# Side-chain swaps in a minibinder against a pyridoxamine 5'-phosphate oxidase family protein

The target was a pyridoxamine 5'-phosphate oxidase family protein from Bacillota, or possibly one domain of it. The site took in its amino terminus and first helix, several strands including the carboxy-terminal one, and neighbouring loops.

Target sequence: MNAEKCLQILREIKDVAFATVDESGKPQIRIIDIMLVDSEKLYFCTARGKSFYHQLMKGSNVAITGMNKDYQMIRLNGKAHKLDEQKVWIDRIFKENPSMNNVYPNDSRYVLEAFCIDNGEVEFF

Starting binder, 92 residues: QRNFRVNEEKAIAFVDRAVAIISKKFGPLPEDFAQQVKALALENVLGMKGIVEALFKKMAEASPEGAKIAAEESKKMTPAEYLSLHNEAFNQ

Predicted structure:
Amino acid sequence: MNAEKCLQILREIKDVAFATVDESGKPQIRIIDIMLVDSEKLYFCTARGKSFYHQLMKGSNVAITGMNKDYQMIRLNGKAHKLDEQKVWIDRIFKENPSMNNVYPNDSRYVLEAFCIDNGEVEFF
Amino acid sequence: QRNFRVNEEKAIAFVDRAVAIISKKFGPLPEDFAQQVKALALENVLGMKGIVEALFKKMAEASPEGAKIAAEESKKMTPAEYLSLHNEAFNQ
């Protein structure tokens, strides 16, 4: 079975439940938009001032779930990491998600930092 | 080159339960229909709506009586019905 199709379903859902582990080992969760899926890699971004950002920087373990109107349900767990070439990845994310320009016009986009999940396990139901 | 591992055992178990549930509801079904719907669901990551639609398509292709049943049952399928079937397959 091919994980790429499961990741593409998460990208099509876009708004997914995204769990992190905080410094005290407690789960934390919010809705996050999947910005890109390419070559079995899942990309997203968040602002440096958010608790989500700090949790990602403190620990790499994450979990994601989403379900669409066709009742395709995907669960993912893996390890997230911040990408090196931030300007390149933020610019690509905005190219692939033009509506982001309405919220972060012009250079304000660079308050966001891009992350990737490229390892883990996927389940579908 | 594989970044992610798919939990195939859980996927197969869910699809087996889903097909068993819809076989009781719309059947009995020929064994080859069940196997073909399972294969499509695993290959294409079908959700419950896609699984039910794949079954109806096979019934409609198999006979005029199957086409009539598929058309009648398709009209009865609502979002609430799909969710109920999904939850039954998921919770077993």
């Amino acid at each position: 079975m091919n994980a790429e199709k499961c990741l593409q379903i998460l990208r099509e859902i876009k708004d997914v439940a995204f769990a992190t582990v905080d410094e005290s080992g407690k789960p934390q969760i919010r809705i996050i938009d999947i910005m890109l899926v390419d070559s079995e890699k899942l990309y997203f971004c968040t602002a440096r001032g958010k608790s989500f950002y700090h949790q990602l920087m403190k620990g790499s373990n994450v979990a994601i779930t989403g379900m669409n109107k066709d009742y395709q349900m995907i669960r993912l767990n893996g390890k997230a990491h911040k990408l090196d070439e931030q300007k390149v990845w933020i610019d690509r994310i905005f190219k692939e998600n033009p509506s982001m320009n309405n919220v972060y016009p012009n250079d304000s986009r660079y308050v966001l930092e891009a992350f990737c999940i490229d390892n883990g396990e996927v389940e579908f139901f | 080159q594989r970044n992610f591992r798919v939990n195939e055992e859980k996927a197969i178990a869910f699809v087996d339960r889903a097909v068993a549930i819809i076989s009781k509801k719309f059947g009995p079904l020929p064994e080859d229909f069940a196997q073909q719907v399972k294969a499509l669901a695993l290959e294409n990551v079908l959700g419950m709506k896609g699984i039910v639609e794949a079954l109806f398509k096979k019934m409609a292709e198999a006979s005029p009586e199957g086409a009539k049943i598929a058309a009648e049952e398709s009209k009865k399928m609502t979002p609430a019905e799909y969710l109920s079937l999904h939850n039954e397959a998921f919770n077993q």

All structures and outcomes were computed, and none was confirmed by experiment. Each design carried one swap in the binder and was compared with the baseline, the best design up to that point.

## 1. Phe14 to Leu

Phe14, in the binder's first helix, rested against target Phe125. With Leu there, one would expect weaker binding than the baseline's. Leu only grazed target Phe124 and Phe125, suggesting that it could not replace the contact between aromatic rings.

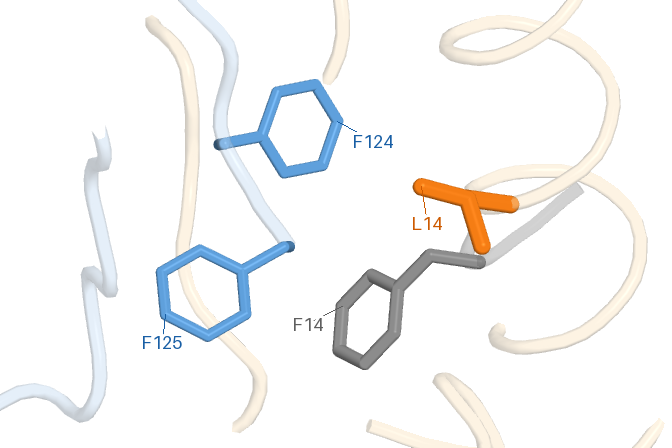
Phe14 to Leu beside target Phe124 and Phe125, with the old side chain gray, the new one orange and target residues blue. Each close-up shows one of several predicted models, with close polar atoms joined by dashes; a bond that most other predictions lack is treated as absent in the text.

## 2. Phe14 to Ile

The same ring, lying against target Phe125, was swapped for β-branched Ile. Predicted binding fell. Ile still reached Phe125, so contact alone seemed insufficient; a broad, flat face probably suited that neighbour better.

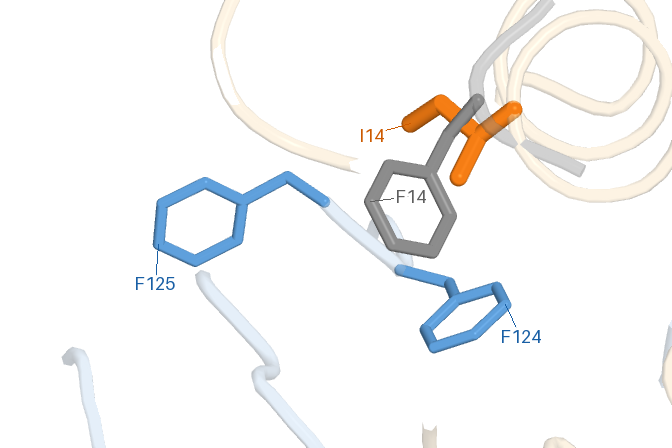
Phe14 to Ile, with target Phe124 and Phe125.

## 3. Phe90 to Val

Phe90, in the binder's fifth helix, touched target Met73, Arg75 and Phe125. The computed verdict on Val was neutral. Val retained only Phe125, implying that the large ring was dispensable here.

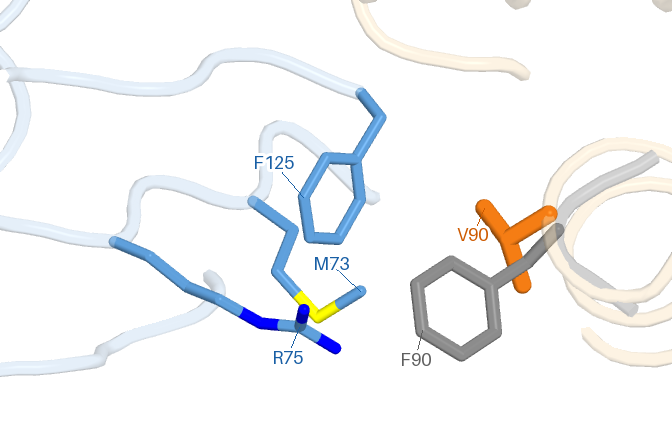
Phe90 to Val, with target Met73, Arg75 and Phe125.

## 4. Arg2 to Trp

Arg2, in the binder's opening loop, made only glancing contact with target Glu40. The Trp variant would be expected to bind far more weakly. It could not be placed reliably on the target, so the cause remained uncertain; added bulk or lost positive charge near an acidic loop might have contributed.

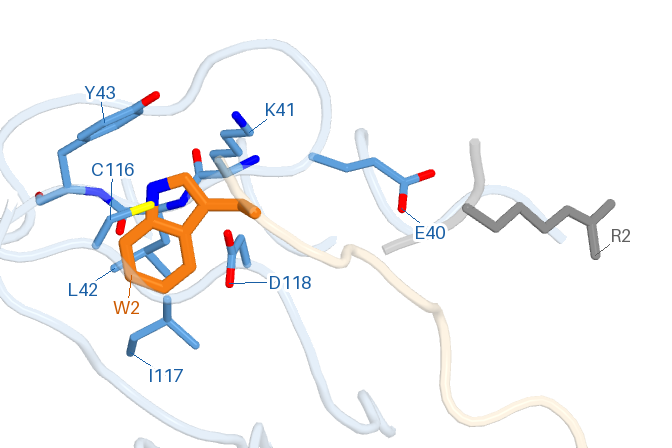
Arg2 to Trp, laid onto the earlier design's pose, with target Glu40 to Tyr43 and Cys116 to Asp118.

## 5. Phe90 to Leu

Binder Phe90, bordered by target Met73, Arg75 and Phe125, was swapped for Leu. Modelled binding rose, and this design became the baseline. Leu kept the hydrophobic partners, Met73 and Phe125, and left Arg75. A flexible aliphatic chain may have fitted comfortably there, though the contacts alone did not explain the gain.

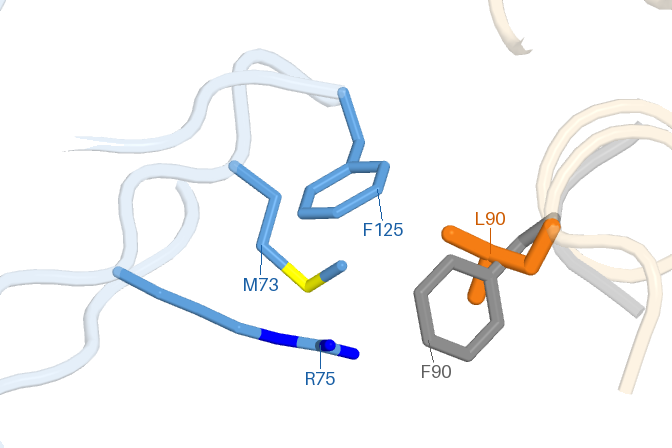
Phe90 to Leu, with target Met73, Arg75 and Phe125.

## 6. Gln1 to Glu

Gln1, at the binder's tip, had no lasting contact with the target. The prediction for Glu was essentially no change. Glu likewise found no partner, and its charge presumably faced solvent.

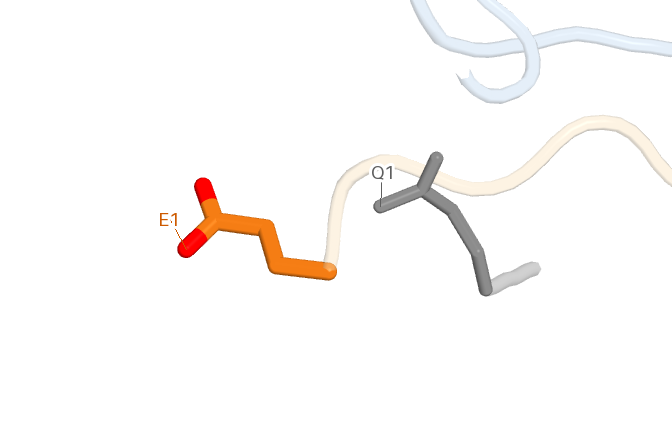
Gln1 to Glu, with the old binder laid onto the new pose and no target residue near enough to draw.

## 7. Glu8 to Asp

Glu8, in the binder's first helix, lay against target Met1. One would expect the Asp variant to bind less tightly. Asp also touched Met1, leaving the loss unexplained by contacts, although Asp is shorter and generally less favourable in helices.

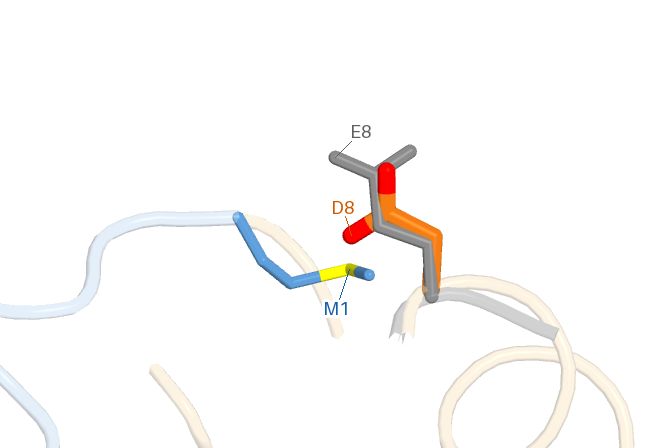
Glu8 to Asp, with target Met1.

## 8. Val45 to Asp

Val45, in a binder loop, touched target Lys5, Cys6, Ile9 and Phe124, and its backbone hydrogen-bonded to target Gln72. With Asp in place, predicted binding strengthened, and this swap joined Leu90 in the baseline.

Asp gave up Cys6 and Ile9 but kept the other contacts, adding a salt bridge with Lys5 and a hydrogen bond to the backbone of target Met1. Nearby, binder Met48 gained a backbone hydrogen bond with target Tyr71. The carboxylate probably complemented the positive charge around the target's amino terminus, outweighing the lost hydrophobic contact.

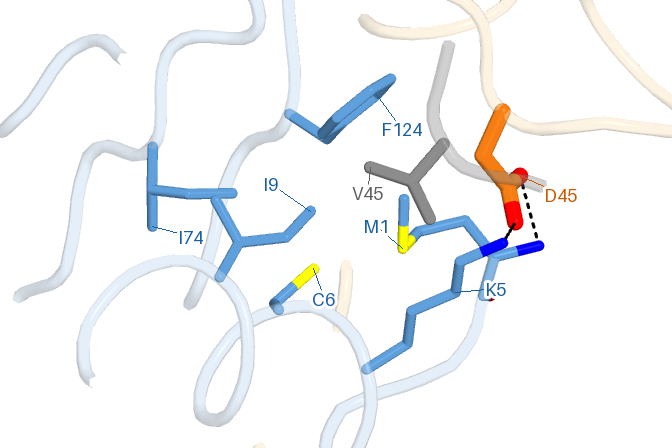
Val45 to Asp, with target Met1, Lys5, Cys6, Ile9, Ile74 and Phe124.

## 9. Leu90 to Val

Binder Leu90, resting on target Met73 and Phe125, was shortened to Val. The computed verdict was a draw, and Leu stayed. Val now reached both partners. Having matched both Phe and Leu in different backgrounds, it suggested that any size preference here was loose.

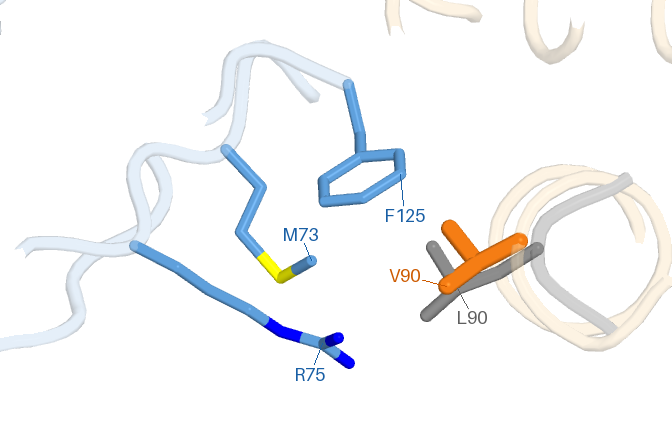
Leu90 to Val, with target Met73, Arg75 and Phe125.

## 10. Phe4 to His

Phe4, in the binder's opening loop, nestled among target Leu7, Glu40, Leu76, Val122 and the stretch from Ile117 to Gly120. The His variant would be expected to bind much more weakly. His hydrogen-bonded to the backbones of Glu40 and Gly120 but lost Leu7 and Leu76. Those bonds apparently could not repay the cost of placing a polar ring in a hydrophobic pocket.

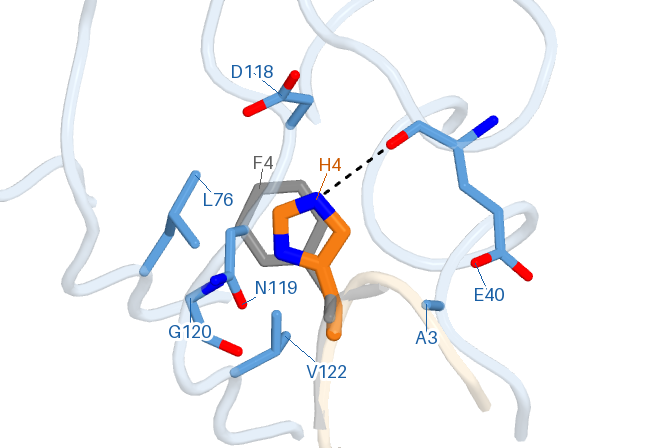
Phe4 to His, with target Ala3, Glu40, Leu76, Asp118, Asn119, Gly120 and Val122.

## 11. Phe4 to Leu

Binder Phe4, in the pocket lined by target Leu7, Leu76 and Val122, was next swapped for Leu. Modelled binding stayed level, and Phe was retained. Leu lost target Glu40 and Ile117 but preserved the leucine contacts that His had missed. Hydrophobic character therefore seemed to matter more than a ring.

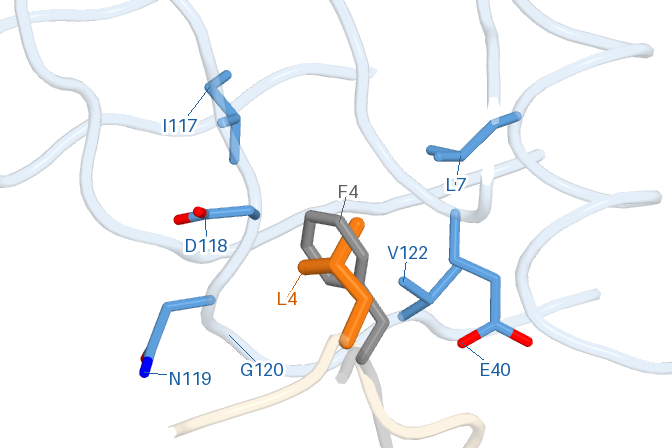
Phe4 to Leu, with target Leu7, Glu40, Ile117 to Gly120, and Val122.

## 12. Arg5 to His

Arg5, in the same binder loop, formed a salt bridge with target Glu121 and backbone hydrogen bonds with target Gly120 and Val122. The prediction for His was neutral. His still touched Glu121 and kept the backbone bonds, so the missing salt bridge seemed to have contributed little.

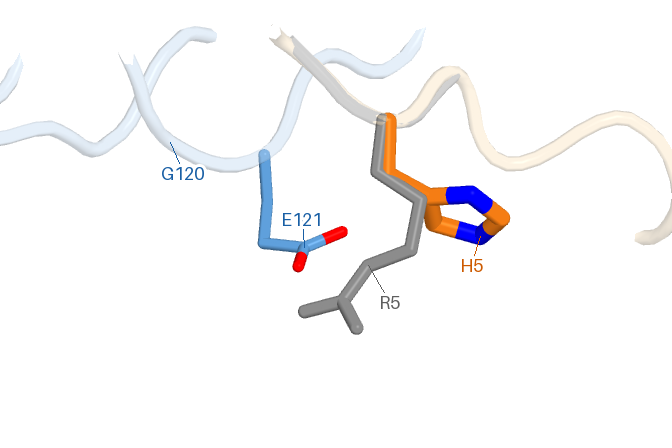
Arg5 to His, with target Gly120 and Glu121.

## 13. Arg5 to Lys

Swapping binder Arg5 for Lys preserved the positive charge that had paired with target Glu121. One would expect this design to bind about as tightly as the baseline. Lys did not engage Glu121, but the backbone pairing survived and apparently sufficed.

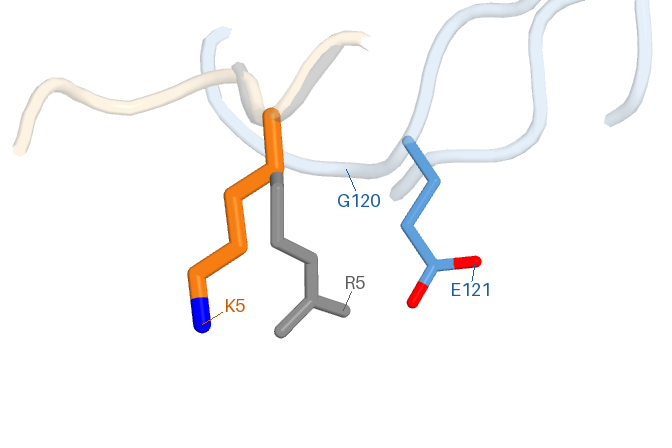
Arg5 to Lys, with target Gly120 and Glu121.

## 14. Arg5 to Gln

Binder Arg5, the partner of target Glu121, was then swapped for uncharged Gln. Predicted binding held steady, and Arg stayed. Only the bonds to target Gly120 and Val122 remained. All three swaps suggested that this position worked through its main chain, as in β-strand pairing.

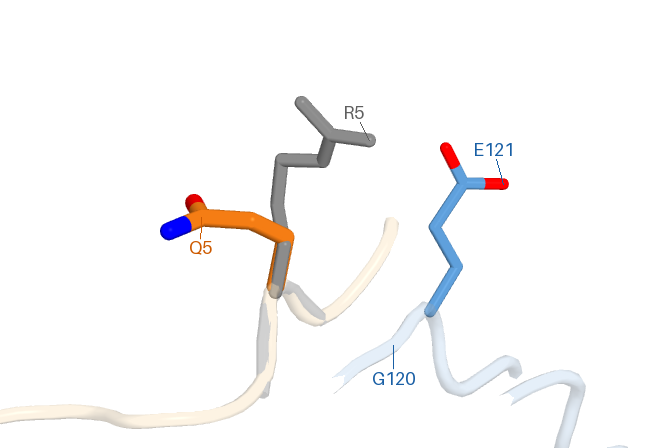
Arg5 to Gln, with target Gly120 and Glu121.

## 15. Leu46 to Ala

Leu46, in a binder loop, merely brushed target Gln72 and Phe124. The computed verdict on Ala was no real change. Its contacts were just as faint, suggesting that the longer chain had added little to the interface.

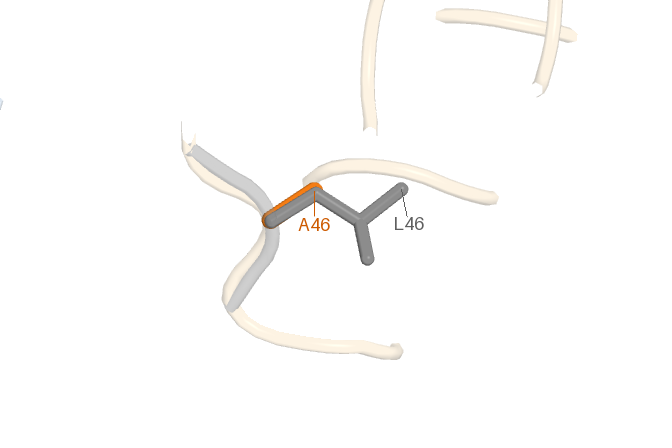
Leu46 to Ala, with no target residue near enough to draw.

## 16. Val6 to Ile

Val6, in the binder's opening loop, touched target Asn2 and Ala3. The Ile variant would be expected to match the baseline. Ile kept Asn2 and exchanged Ala3 for target Met1 and Val122, perhaps trading one modest contact surface for another.

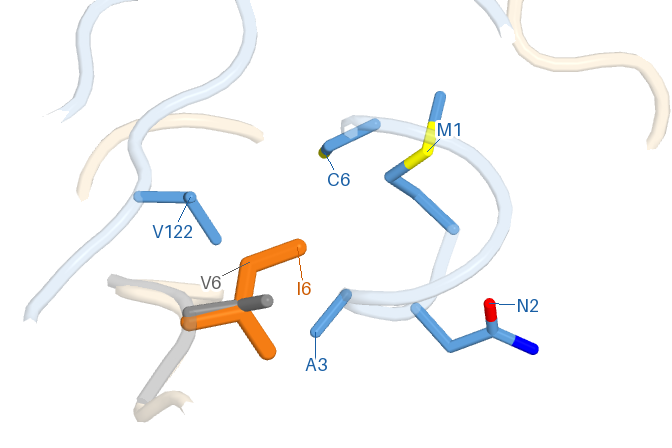
Val6 to Ile, with target Met1, Asn2, Ala3, Cys6 and Val122.

## 17. Leu90 to Asp

Binder Leu90, against target Met73 and Phe125, was swapped for Asp. Modelled binding fell sharply. Asp formed a salt bridge with target Arg75 but lost both hydrophobic partners, and binder Phe14 also parted from Phe125. The ion pair probably could not compensate for disrupting this nonpolar cluster.

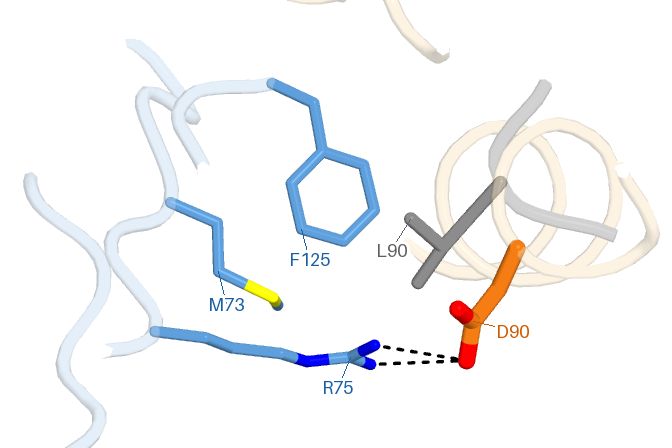
Leu90 to Asp, with target Met73, Arg75 and Phe125.

## 18. Lys49 to Arg

Lys49, in the binder's third helix, touched target Asp70 and shared a backbone hydrogen bond with it. The prediction for Arg was a tie, and Lys remained. Arg added a salt bridge with Asp70, a hydrogen bond to the backbone of target Lys69 and contact with target Tyr71. Competition from water may have limited the value of the polar additions.

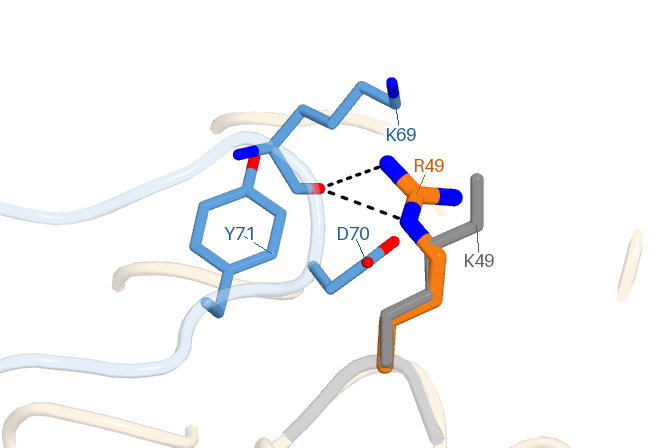
Lys49 to Arg, with target Lys69, Asp70 and Tyr71.

## The final design

The best design was the eighth, carrying Phe90 to Leu and Val45 to Asp. It was predicted to bind far better than the starting binder, with a confidently modelled interface.

Final binder: QRNFRVNEEKAIAFVDRAVAIISKKFGPLPEDFAQQVKALALENDLGMKGIVEALFKKMAEASPEGAKIAAEESKKMTPAEYLSLHNEALNQ

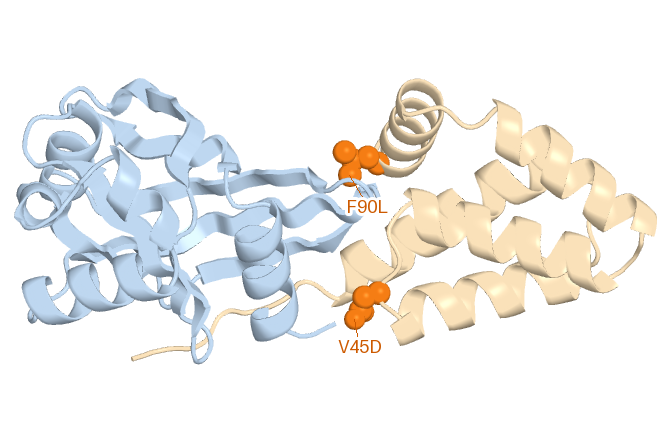
The whole final complex, with the target pale blue, the binder pale orange and the side chains that differ from the start as orange spheres.

## What the predictions favoured

The predictions favoured hydrophobic anchors at three binder positions: Phe or Leu at 4, reaching target Leu7 and Leu76; Phe at 14, against target Phe125; and Leu or Val at 90, beside target Met73 and Phe125. At binder position 45 they favoured Asp, facing target Lys5 and the Met1 backbone.

Backbone hydrogen bonds tied binder positions 5 and 7 to the target's Gly120 to Val122 stretch, and positions 48 and 49 to its Asp70 and Tyr71. The swaps tried at binder positions 1, 5, 6, 46 and 49 made little predicted difference.

The predictions argued against Trp at binder position 2, Asp at 8, and Leu or Ile at 14. They also strongly disfavoured His at 4 and Asp at 90, where new polar bonds came at the expense of a hydrophobic anchor.